Biochemist: A proline sits between an arginine and an aspartate on a loop of our target, adenylate kinase from the Microgenomates group.

The target sequence is: MNLIILGAPGSGKSTQAKLLADALCLPCLEASNLLYFLSQENSEKGRVVKKAMAEGSLVADNLAVAAMDEQLVSPNYQKGVVIDGFPRSLGQAQKFKLPIDKVLYIDVSDKENTQRLFKRGRPDDMPETIRKRLTIYHQETEPVLDFYARQGRLIKVDGERPIELIHKDILKKIKK

The starting minibinder, 69 residues long, is: SKEYEELFRKIMSDPKKRESFLSILEDGFFYGGEEIVREIFSKEDLAKIAKQMGLDPELFDRFLLRFFQ

A model of the two together, with the target as the first chain:
């Protein structure tokens, strides 16, 4: 079973992805920090990525799909995977080769996402940059949601509830 | 190159600096490169981020955006 968890910044999607992967005894593949994890591999590709990162020369064209596809070749994913935060654009969704059973969208209002990110307080979590990130997420991700909805694969989940209730609802909905 | 390598090492050795830097790179990597990063973060925003991280603002700006060229 191959599952995708999507959600805007601040939605808590990564927490839900880990809970779901654990409950299903599946590995969880995080799209976030993918470049960092690739740079740590003891392989020729890892050395190329590490060198590019250290020199500030990595090109961000269509590498996201290729990186995900390459990672998913591992035997570790043969029984299935929970993918956290990918695809993020329609072009990525159309090029992504792995057959997907369900896509779970953790639905949280922009107001609530903004409050959660501001409370997190990273150097990059400024009010205007948070607003712009959320705007870009919706512009790029709504076509992805439509793409999977037209295939009958999209499940929307109310993410403005306690973590355990969201997790229980996800488990109930993927068994349908 | 030597400046960039030292800057990268300084960023990656601190979890908060690392998380913030990788989050900005992620915006560009997954959504459309330098143009998306510039849409989210003005040059002044990147300078504020760099100062909060104890980094040279102009060096940080140049280093960050090299990833998308």
């Amino acid at each position: 079973m191959n599952l995708i968890i999507l959600g805007a910044p601040g939605s808590g999607k990564s927490t839900q992805a880990k809970l779901l992967a654990d409950a299903l005894c599946l590995p969880c593949l995080e799209a976030s920090n993918l470049l960092y994890f690739l740079s740590q591999e003891n392989s020729e590709k890892g050395r190329v990525v590490k060198k590019a990162m250290a020199e500030g020369s990595l090109v961000a064209d269509n590498l996201a799909v290729a990186a995900m596809d390459e990672q998913l070749v591992s035997p570790n994913y043969q029984k299935g995977v929970v993918i956290d935060g990918f695809p993020r654009s329609l072009g990525q969704a159309q090029k992504f080769k792995l057959p997907i059973d369900k896509v779970l969208y953790i639905d949280v209002s922009d107001k609530e996402n903004t409050q959660r990110l501001f409370k997190r307080g990273r150097p990059d979590d400024m009010p205007e940059t948070i607003r712009k990130r959320l705007t870009i997420y919706h512009q790029e991700t709504e076509p992805v949601l439509d793409f999977y909805a037209r295939q009958g694969r999209l499940i929307k989940v109310d993410g403005e509830r306690p973590i355990e209730l969201i997790h229980k609802d996800i488990l109930k909905k993927i068994k349908k | 190159s030597k400046e960039y390598e030292e800057l990268f090492r300084k960023i990656m050795s601190d979890p908060k600096k690392r998380e913030s830097f990788l989050s900005i790179l992620e915006d560009g990597f997954f959504y459309g490169g330098e143009e998306i990063v510039r849409e989210i973060f003005s040059k002044e925003d990147l300078a504020k981020i760099a100062k909060q991280m104890g980094l040279d603002p102009e060096l940080f700006d140049r280093f960050l955006l090299r990833f998308f060229q």

How are the mutations assessed?

Structural biologist: The structures, and every verdict on whether binding improves, weakens or holds, are computed rather than measured. Each candidate is compared with its parent, the best design so far.

Biochemist: What do Tyr31Trp, Glu39Arg and Arg66Leu in the binder do together?

Structural biologist: They are predicted to destabilize the complex. In the parent, Tyr31 rests against the target's Arg88, Ile136 and Glu140, while Glu39 and Arg66 hydrogen-bond to its Lys132 and Gly56, respectively. The candidate has no reliable bound structure, so the cause is unclear.

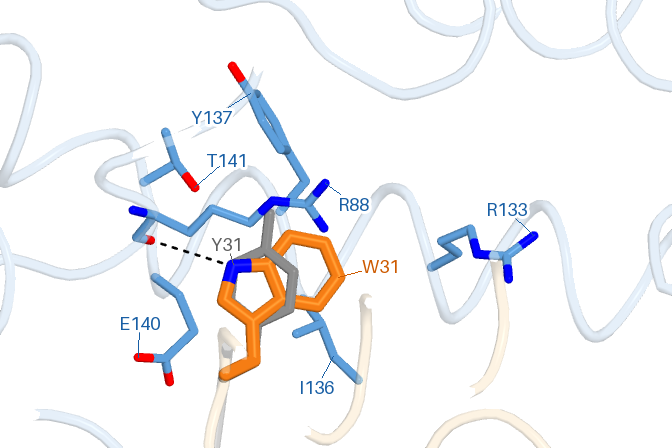
Tyr31Trp is shown with the old side chain gray, the new one orange, and target residues including Arg88, Ile136 and Glu140 blue. Here and below, any dashes link polar atoms that lie close in one sampled model; the discussion ignores those that don't recur across predictions.

Biochemist: What about Ile24Leu with Gln52Lys?

Structural biologist: This pair is predicted to destabilize the complex. Ile24 lies against target Asp124, which leucine only grazes, and binder Ser20 loses its hydrogen bond to that residue's backbone. Lys52 keeps glutamine's contact with target Pro123. The fit around Asp124 may loosen, though either mutation could be responsible.

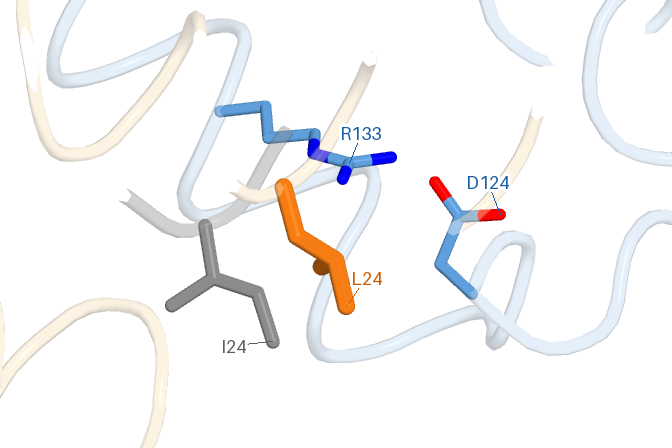
Ile24Leu appears beside target Asp124 and Arg133.

Biochemist: And Phe8Leu with Ser23Glu?

Structural biologist: Strong destabilization is predicted, with no dependable placement of the binder. Phe8 originally touches target Met53 and Ala54, and Ser23 hydrogen-bonds to target Arg133. Glutamate suits arginine in charge but may be too long here, although its effect isn't isolated.

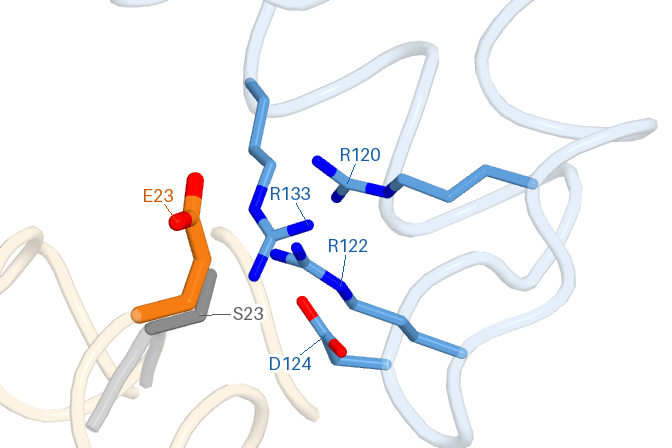
Ser23Glu is shown with target Arg120, Arg122, Asp124 and Arg133.

Biochemist: How do Glu26Arg and Arg66Met fare?

Structural biologist: They are predicted to destabilize the complex, and the bound arrangement is uncertain. Glu26 makes a salt bridge with target Arg88 and a hydrogen bond with target Ser32, so reversing its charge plausibly brings repulsion. Replacing Arg66, which contacts target Gly56, could also matter.

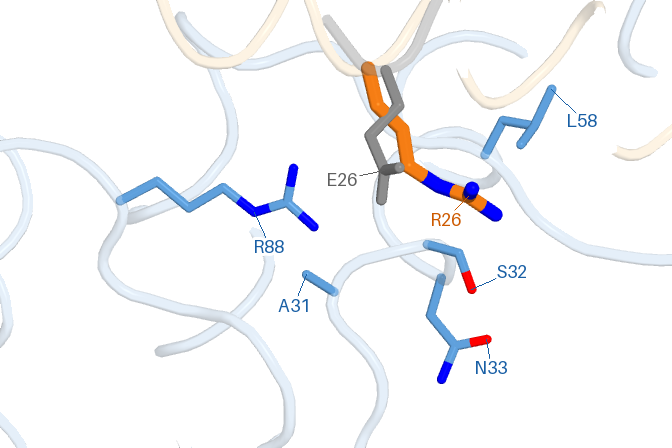
Glu26Arg is drawn near target Ser32 and Arg88.

Biochemist: What does Lys16Glu do alone?

Structural biologist: It is predicted to stabilize the complex, and this candidate becomes the parent. Lysine has no consistent target contact, whereas glutamate settles against Pro123, the target's loop proline. A negative charge may also be more comfortable near the target's Arg122.

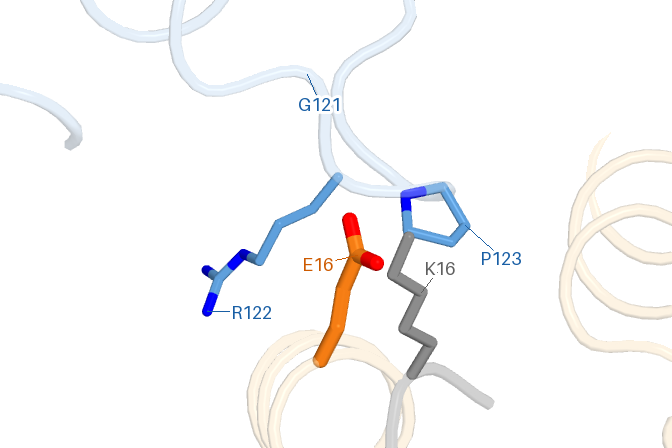
Lys16Glu appears with target Gly121, Arg122 and Pro123.

Biochemist: And Gln52Lys by itself?

Structural biologist: The prediction is a destabilized complex. Both side chains meet target Pro123. Elsewhere, binder Ser23 loses a hydrogen bond to target Asp124, while binder Ile36 and Lys48 gain contacts. These mixed shifts don't clearly explain the result.

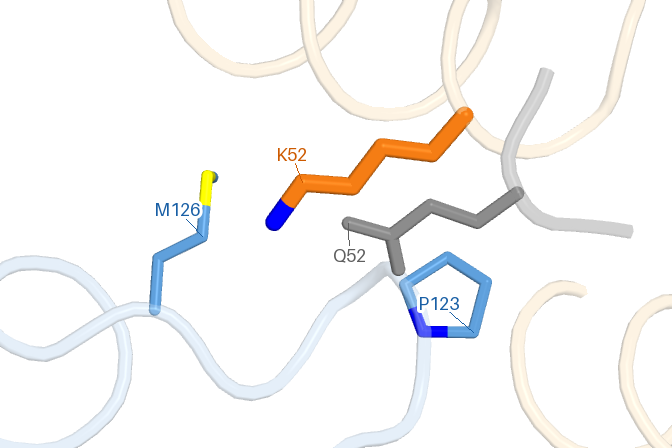
Gln52Lys is shown beside target Pro123 and Met126.

Biochemist: What happens with Gly28Ala and Ile40Leu?

Structural biologist: They are predicted to destabilize the complex severely, leaving no trustworthy structure. Gly28 skims target Ala60, and Ile40 nestles among target Thr129, Lys132, Arg133 and Ile136. An added methyl might crowd the former spot, or altered branching might misfit the latter.

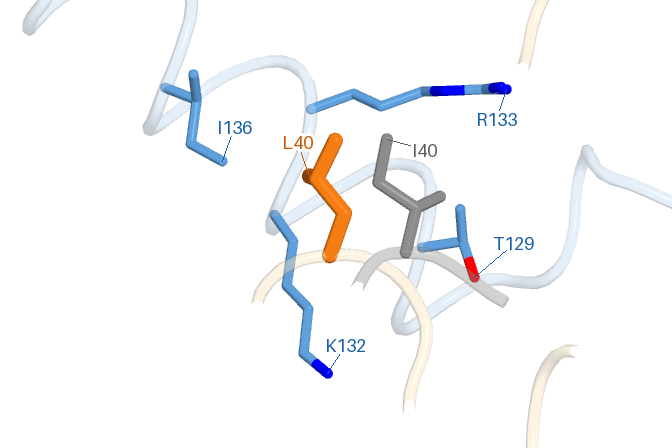
Ile40Leu is drawn with target Thr129, Lys132, Arg133 and Ile136.

Biochemist: How about Phe41Trp, in a binder loop?

Structural biologist: That single mutation is predicted to destabilize the complex greatly. Both rings contact target Asp124, Thr129 and Arg133, but despite some new packing nearby, binder Ser20 loses its hydrogen bond to the Asp124 backbone. The larger ring may disturb how that target loop sits.

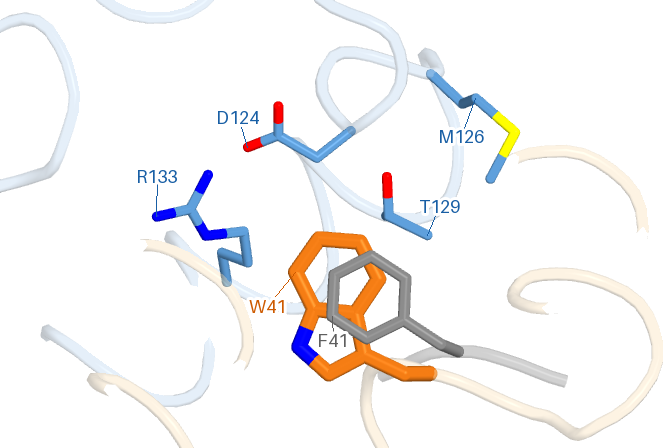
Phe41Trp appears among target Asp124, Met126, Thr129 and Arg133.

Biochemist: And Phe8Met?

Structural biologist: Predicted stability is essentially unchanged, so the parent stays. Phe8 has no persistent target contact in this parent, and neither does methionine, which probably explains the tolerance.

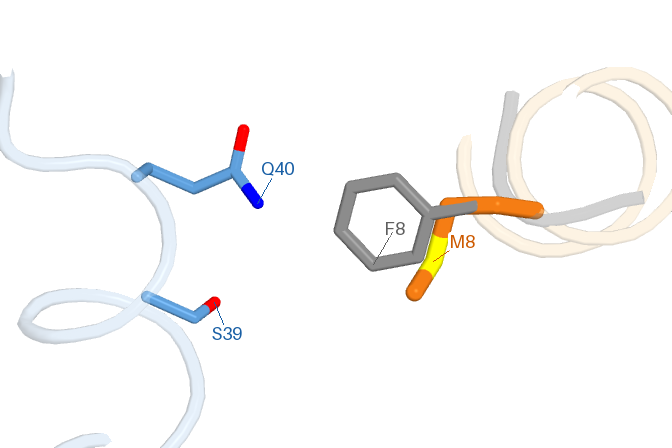
Phe8Met is shown with target Ser39 and Gln40.

Biochemist: What of Phe8Tyr with Phe67Ile?

Structural biologist: Together they are predicted to destabilize the complex. Tyr8 reaches target Met53 and Ala54. Where Phe67 only brushes that methionine, Ile67 makes backbone hydrogen bonds with target Gly56 and Leu58. However, binder Glu16 leaves target Pro123, so gains on one side may cost the fit on the other.

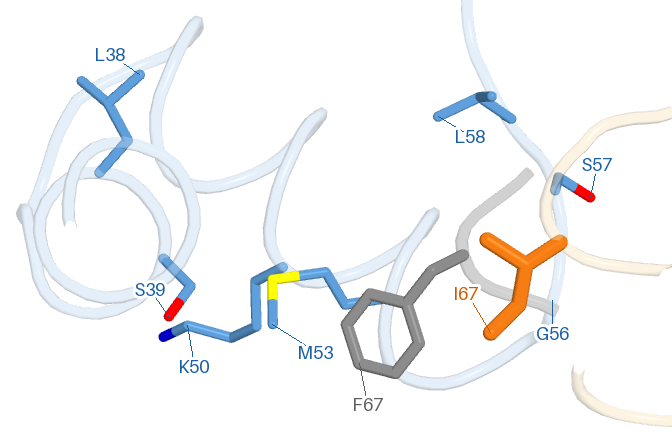
Phe67Ile is drawn near target Met53, Gly56 and Leu58.

Biochemist: What comes of Ile49Val with Arg66Ser?

Structural biologist: This candidate is predicted to stabilize the complex, and both mutations carry forward. Ile49 touches target Pro123, Asp124 and Met126; valine keeps only Pro123, while binder Phe41 picks up Met126. Neither Arg66 nor Ser66 holds a target contact here. The smaller valine may let its neighbours settle, but the two contributions aren't separated.

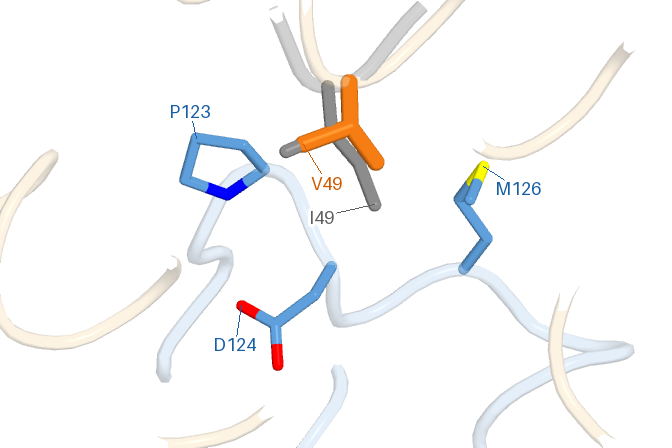
Ile49Val appears beside target Pro123, Asp124 and Met126.

Biochemist: And Val49Ile combined with Gln52Arg?

Structural biologist: A large destabilization is predicted. Isoleucine regains target Asp124 and Met126, and Arg52 adds a hydrogen bond to the backbone of target Pro123. Yet binder Phe41 and Asp27 lose packing against target Met126 and Arg133, respectively. Extra bulk may displace more useful contacts.

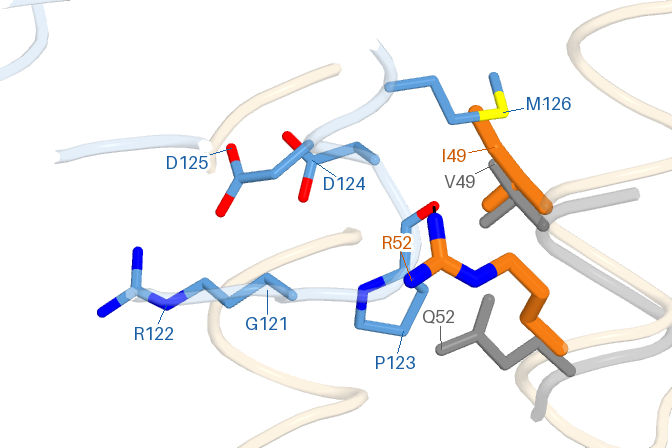
Val49Ile and Gln52Arg are shown along target residues Gly121 to Met126.

Biochemist: How do Asp27Tyr, Ile40Tyr and Val49Met fare?

Structural biologist: They are predicted to destabilize the complex sharply, and no reliable binding geometry emerges. Tyrosine cannot reproduce Asp27's salt bridge with target Arg133, while the other mutations put larger groups by the target's Arg133 helix and Pro123. Lost charge and crowding are both plausible causes.

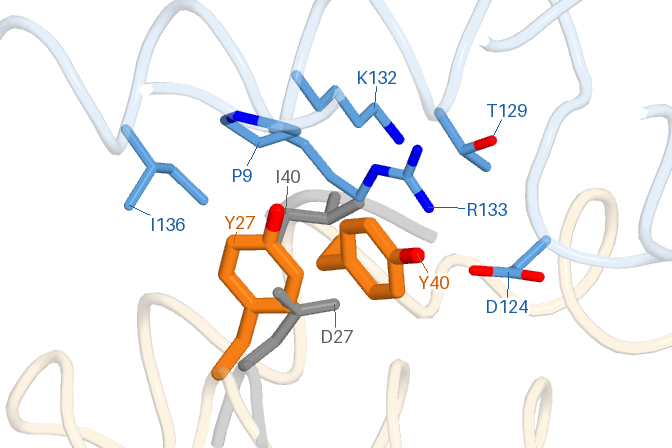
Ile40Tyr and Asp27Tyr appear with target Thr129, Lys132, Arg133 and Ile136.

Biochemist: What about Arg9Lys, Ile36Thr and Gln52Lys?

Structural biologist: The trio is predicted to stabilize the complex and enters the parent. Their own contacts hardly change: position 9 has no steady partner, 36 grazes target Ile136, and 52 meets target Pro123. Elsewhere, binder Arg18 and Leu22 gain target Tyr36 and binder Glu39 gains Ile136, while contacts with target Leu35 and Ser39 disappear. Since Gln52Lys alone is unfavorable in an earlier parent, the benefit probably depends on its companions or the changed background.

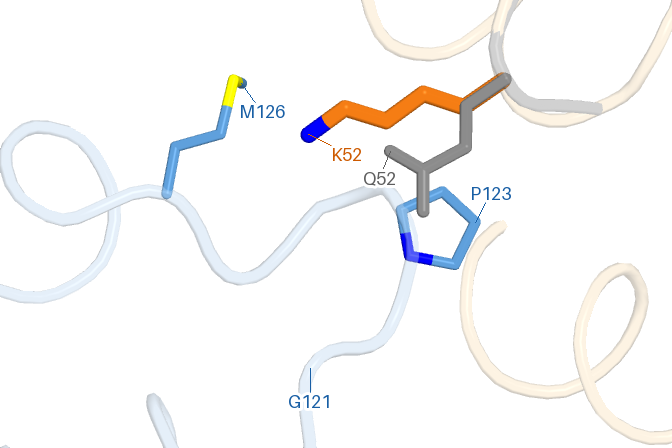
Gln52Lys is drawn with target Gly121, Pro123 and Met126.

Biochemist: What does Glu19Leu do?

Structural biologist: It is predicted to leave stability about the same, and isn't kept. Leucine loses the salt bridge to target Arg122 but still lies against it, suggesting that packing suffices here.

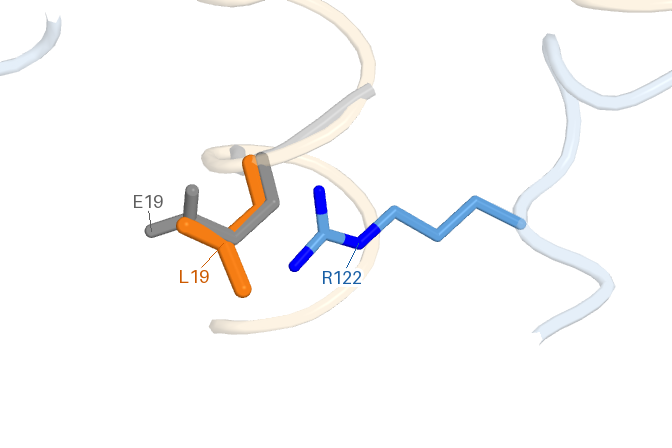
Glu19Leu is shown beside target Arg122.

Biochemist: And Glu16Lys with Asp27Leu?

Structural biologist: These are predicted to destabilize the complex heavily. Glu16's contact with target Pro123 becomes a glancing one, and Leu27 touches target Arg133 without aspartate's salt bridge. Binder Phe41 also loses that arginine. Undoing the earlier favorable mutation likely contributes, and the missing charge pair may add to it.

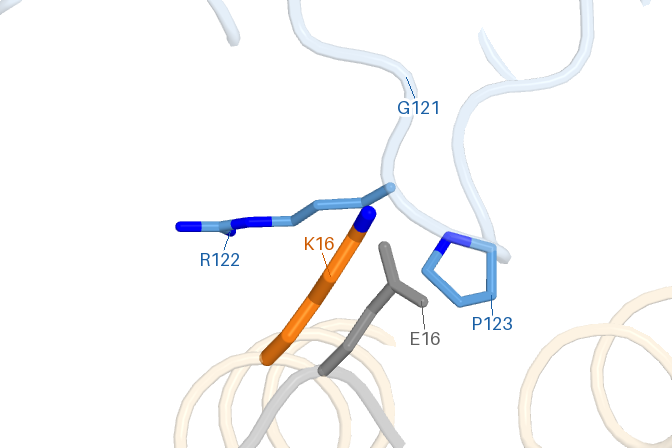
Glu16Lys appears near target Gly121, Arg122 and Pro123.

Biochemist: What happens with Ser20Met and Ile40Ala?

Structural biologist: The complex is predicted to be strongly destabilized, with no credible bound arrangement. Methionine lacks the hydroxyl that Ser20 can offer target Asp124, and alanine removes most of the side chain lying between target Thr129 and Ile136. Either loss could account for it.

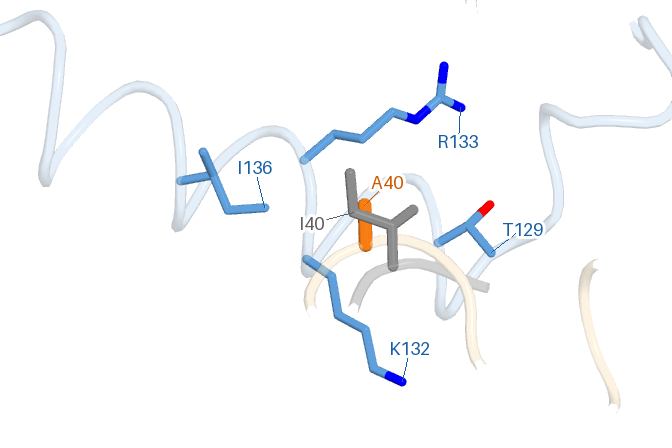
Ile40Ala is shown among target Thr129, Lys132, Arg133 and Ile136.

Biochemist: Which design is best overall?

Structural biologist: The one carrying Arg9Lys, Lys16Glu, Ile36Thr, Ile49Val, Gln52Lys and Arg66Ser. It is predicted to form a far more stable complex than the starting design, with a confidently modelled interface.

Its sequence is: SKEYEELFKKIMSDPEKRESFLSILEDGFFYGGEETVREIFSKEDLAKVAKKMGLDPELFDRFLLSFFQ

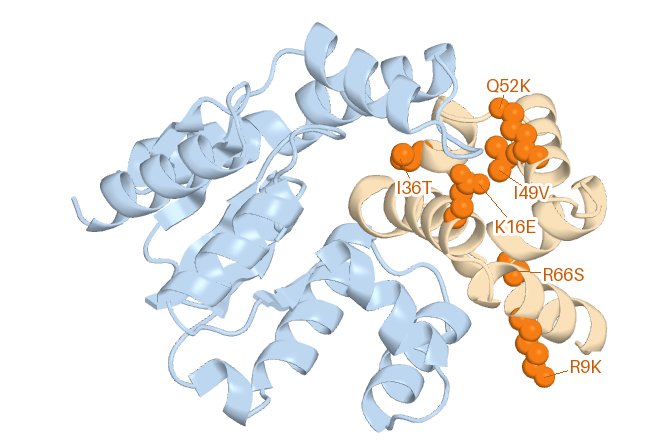
The whole final complex shows the target in pale blue, the binder in pale orange, and side chains that differ from the start as orange spheres.

Biochemist: So what does this target want from a binder?

Structural biologist: The predictions favor a close fit around the target's Pro123 and Asp124, with glutamate at binder position 16, a small hydrogen-bonding serine at 20, phenylalanine at 41 and a compact valine at 49. Against the target's Arg133 helix they favor aspartate at 27 and isoleucine at 40, and opposite its Arg88, an acid at 26. Of these preferences, only those at 16 and 41 rest on single mutations.

Binder Phe29, Phe30 and Tyr31 supply aromatic packing across target Leu35, Ala64, Phe86 and Ile136, though the two phenylalanines are never varied. Binder Met12, Arg18 and Leu22 cover target Tyr36. Position 8 tolerates methionine, and 19 tolerates leucine.

The predictions argue against adding bulk around the target loop, reshaping binder Ile40, or removing the acids facing target Arg88 and Arg133. They favor keeping that fit over simply adding contacts.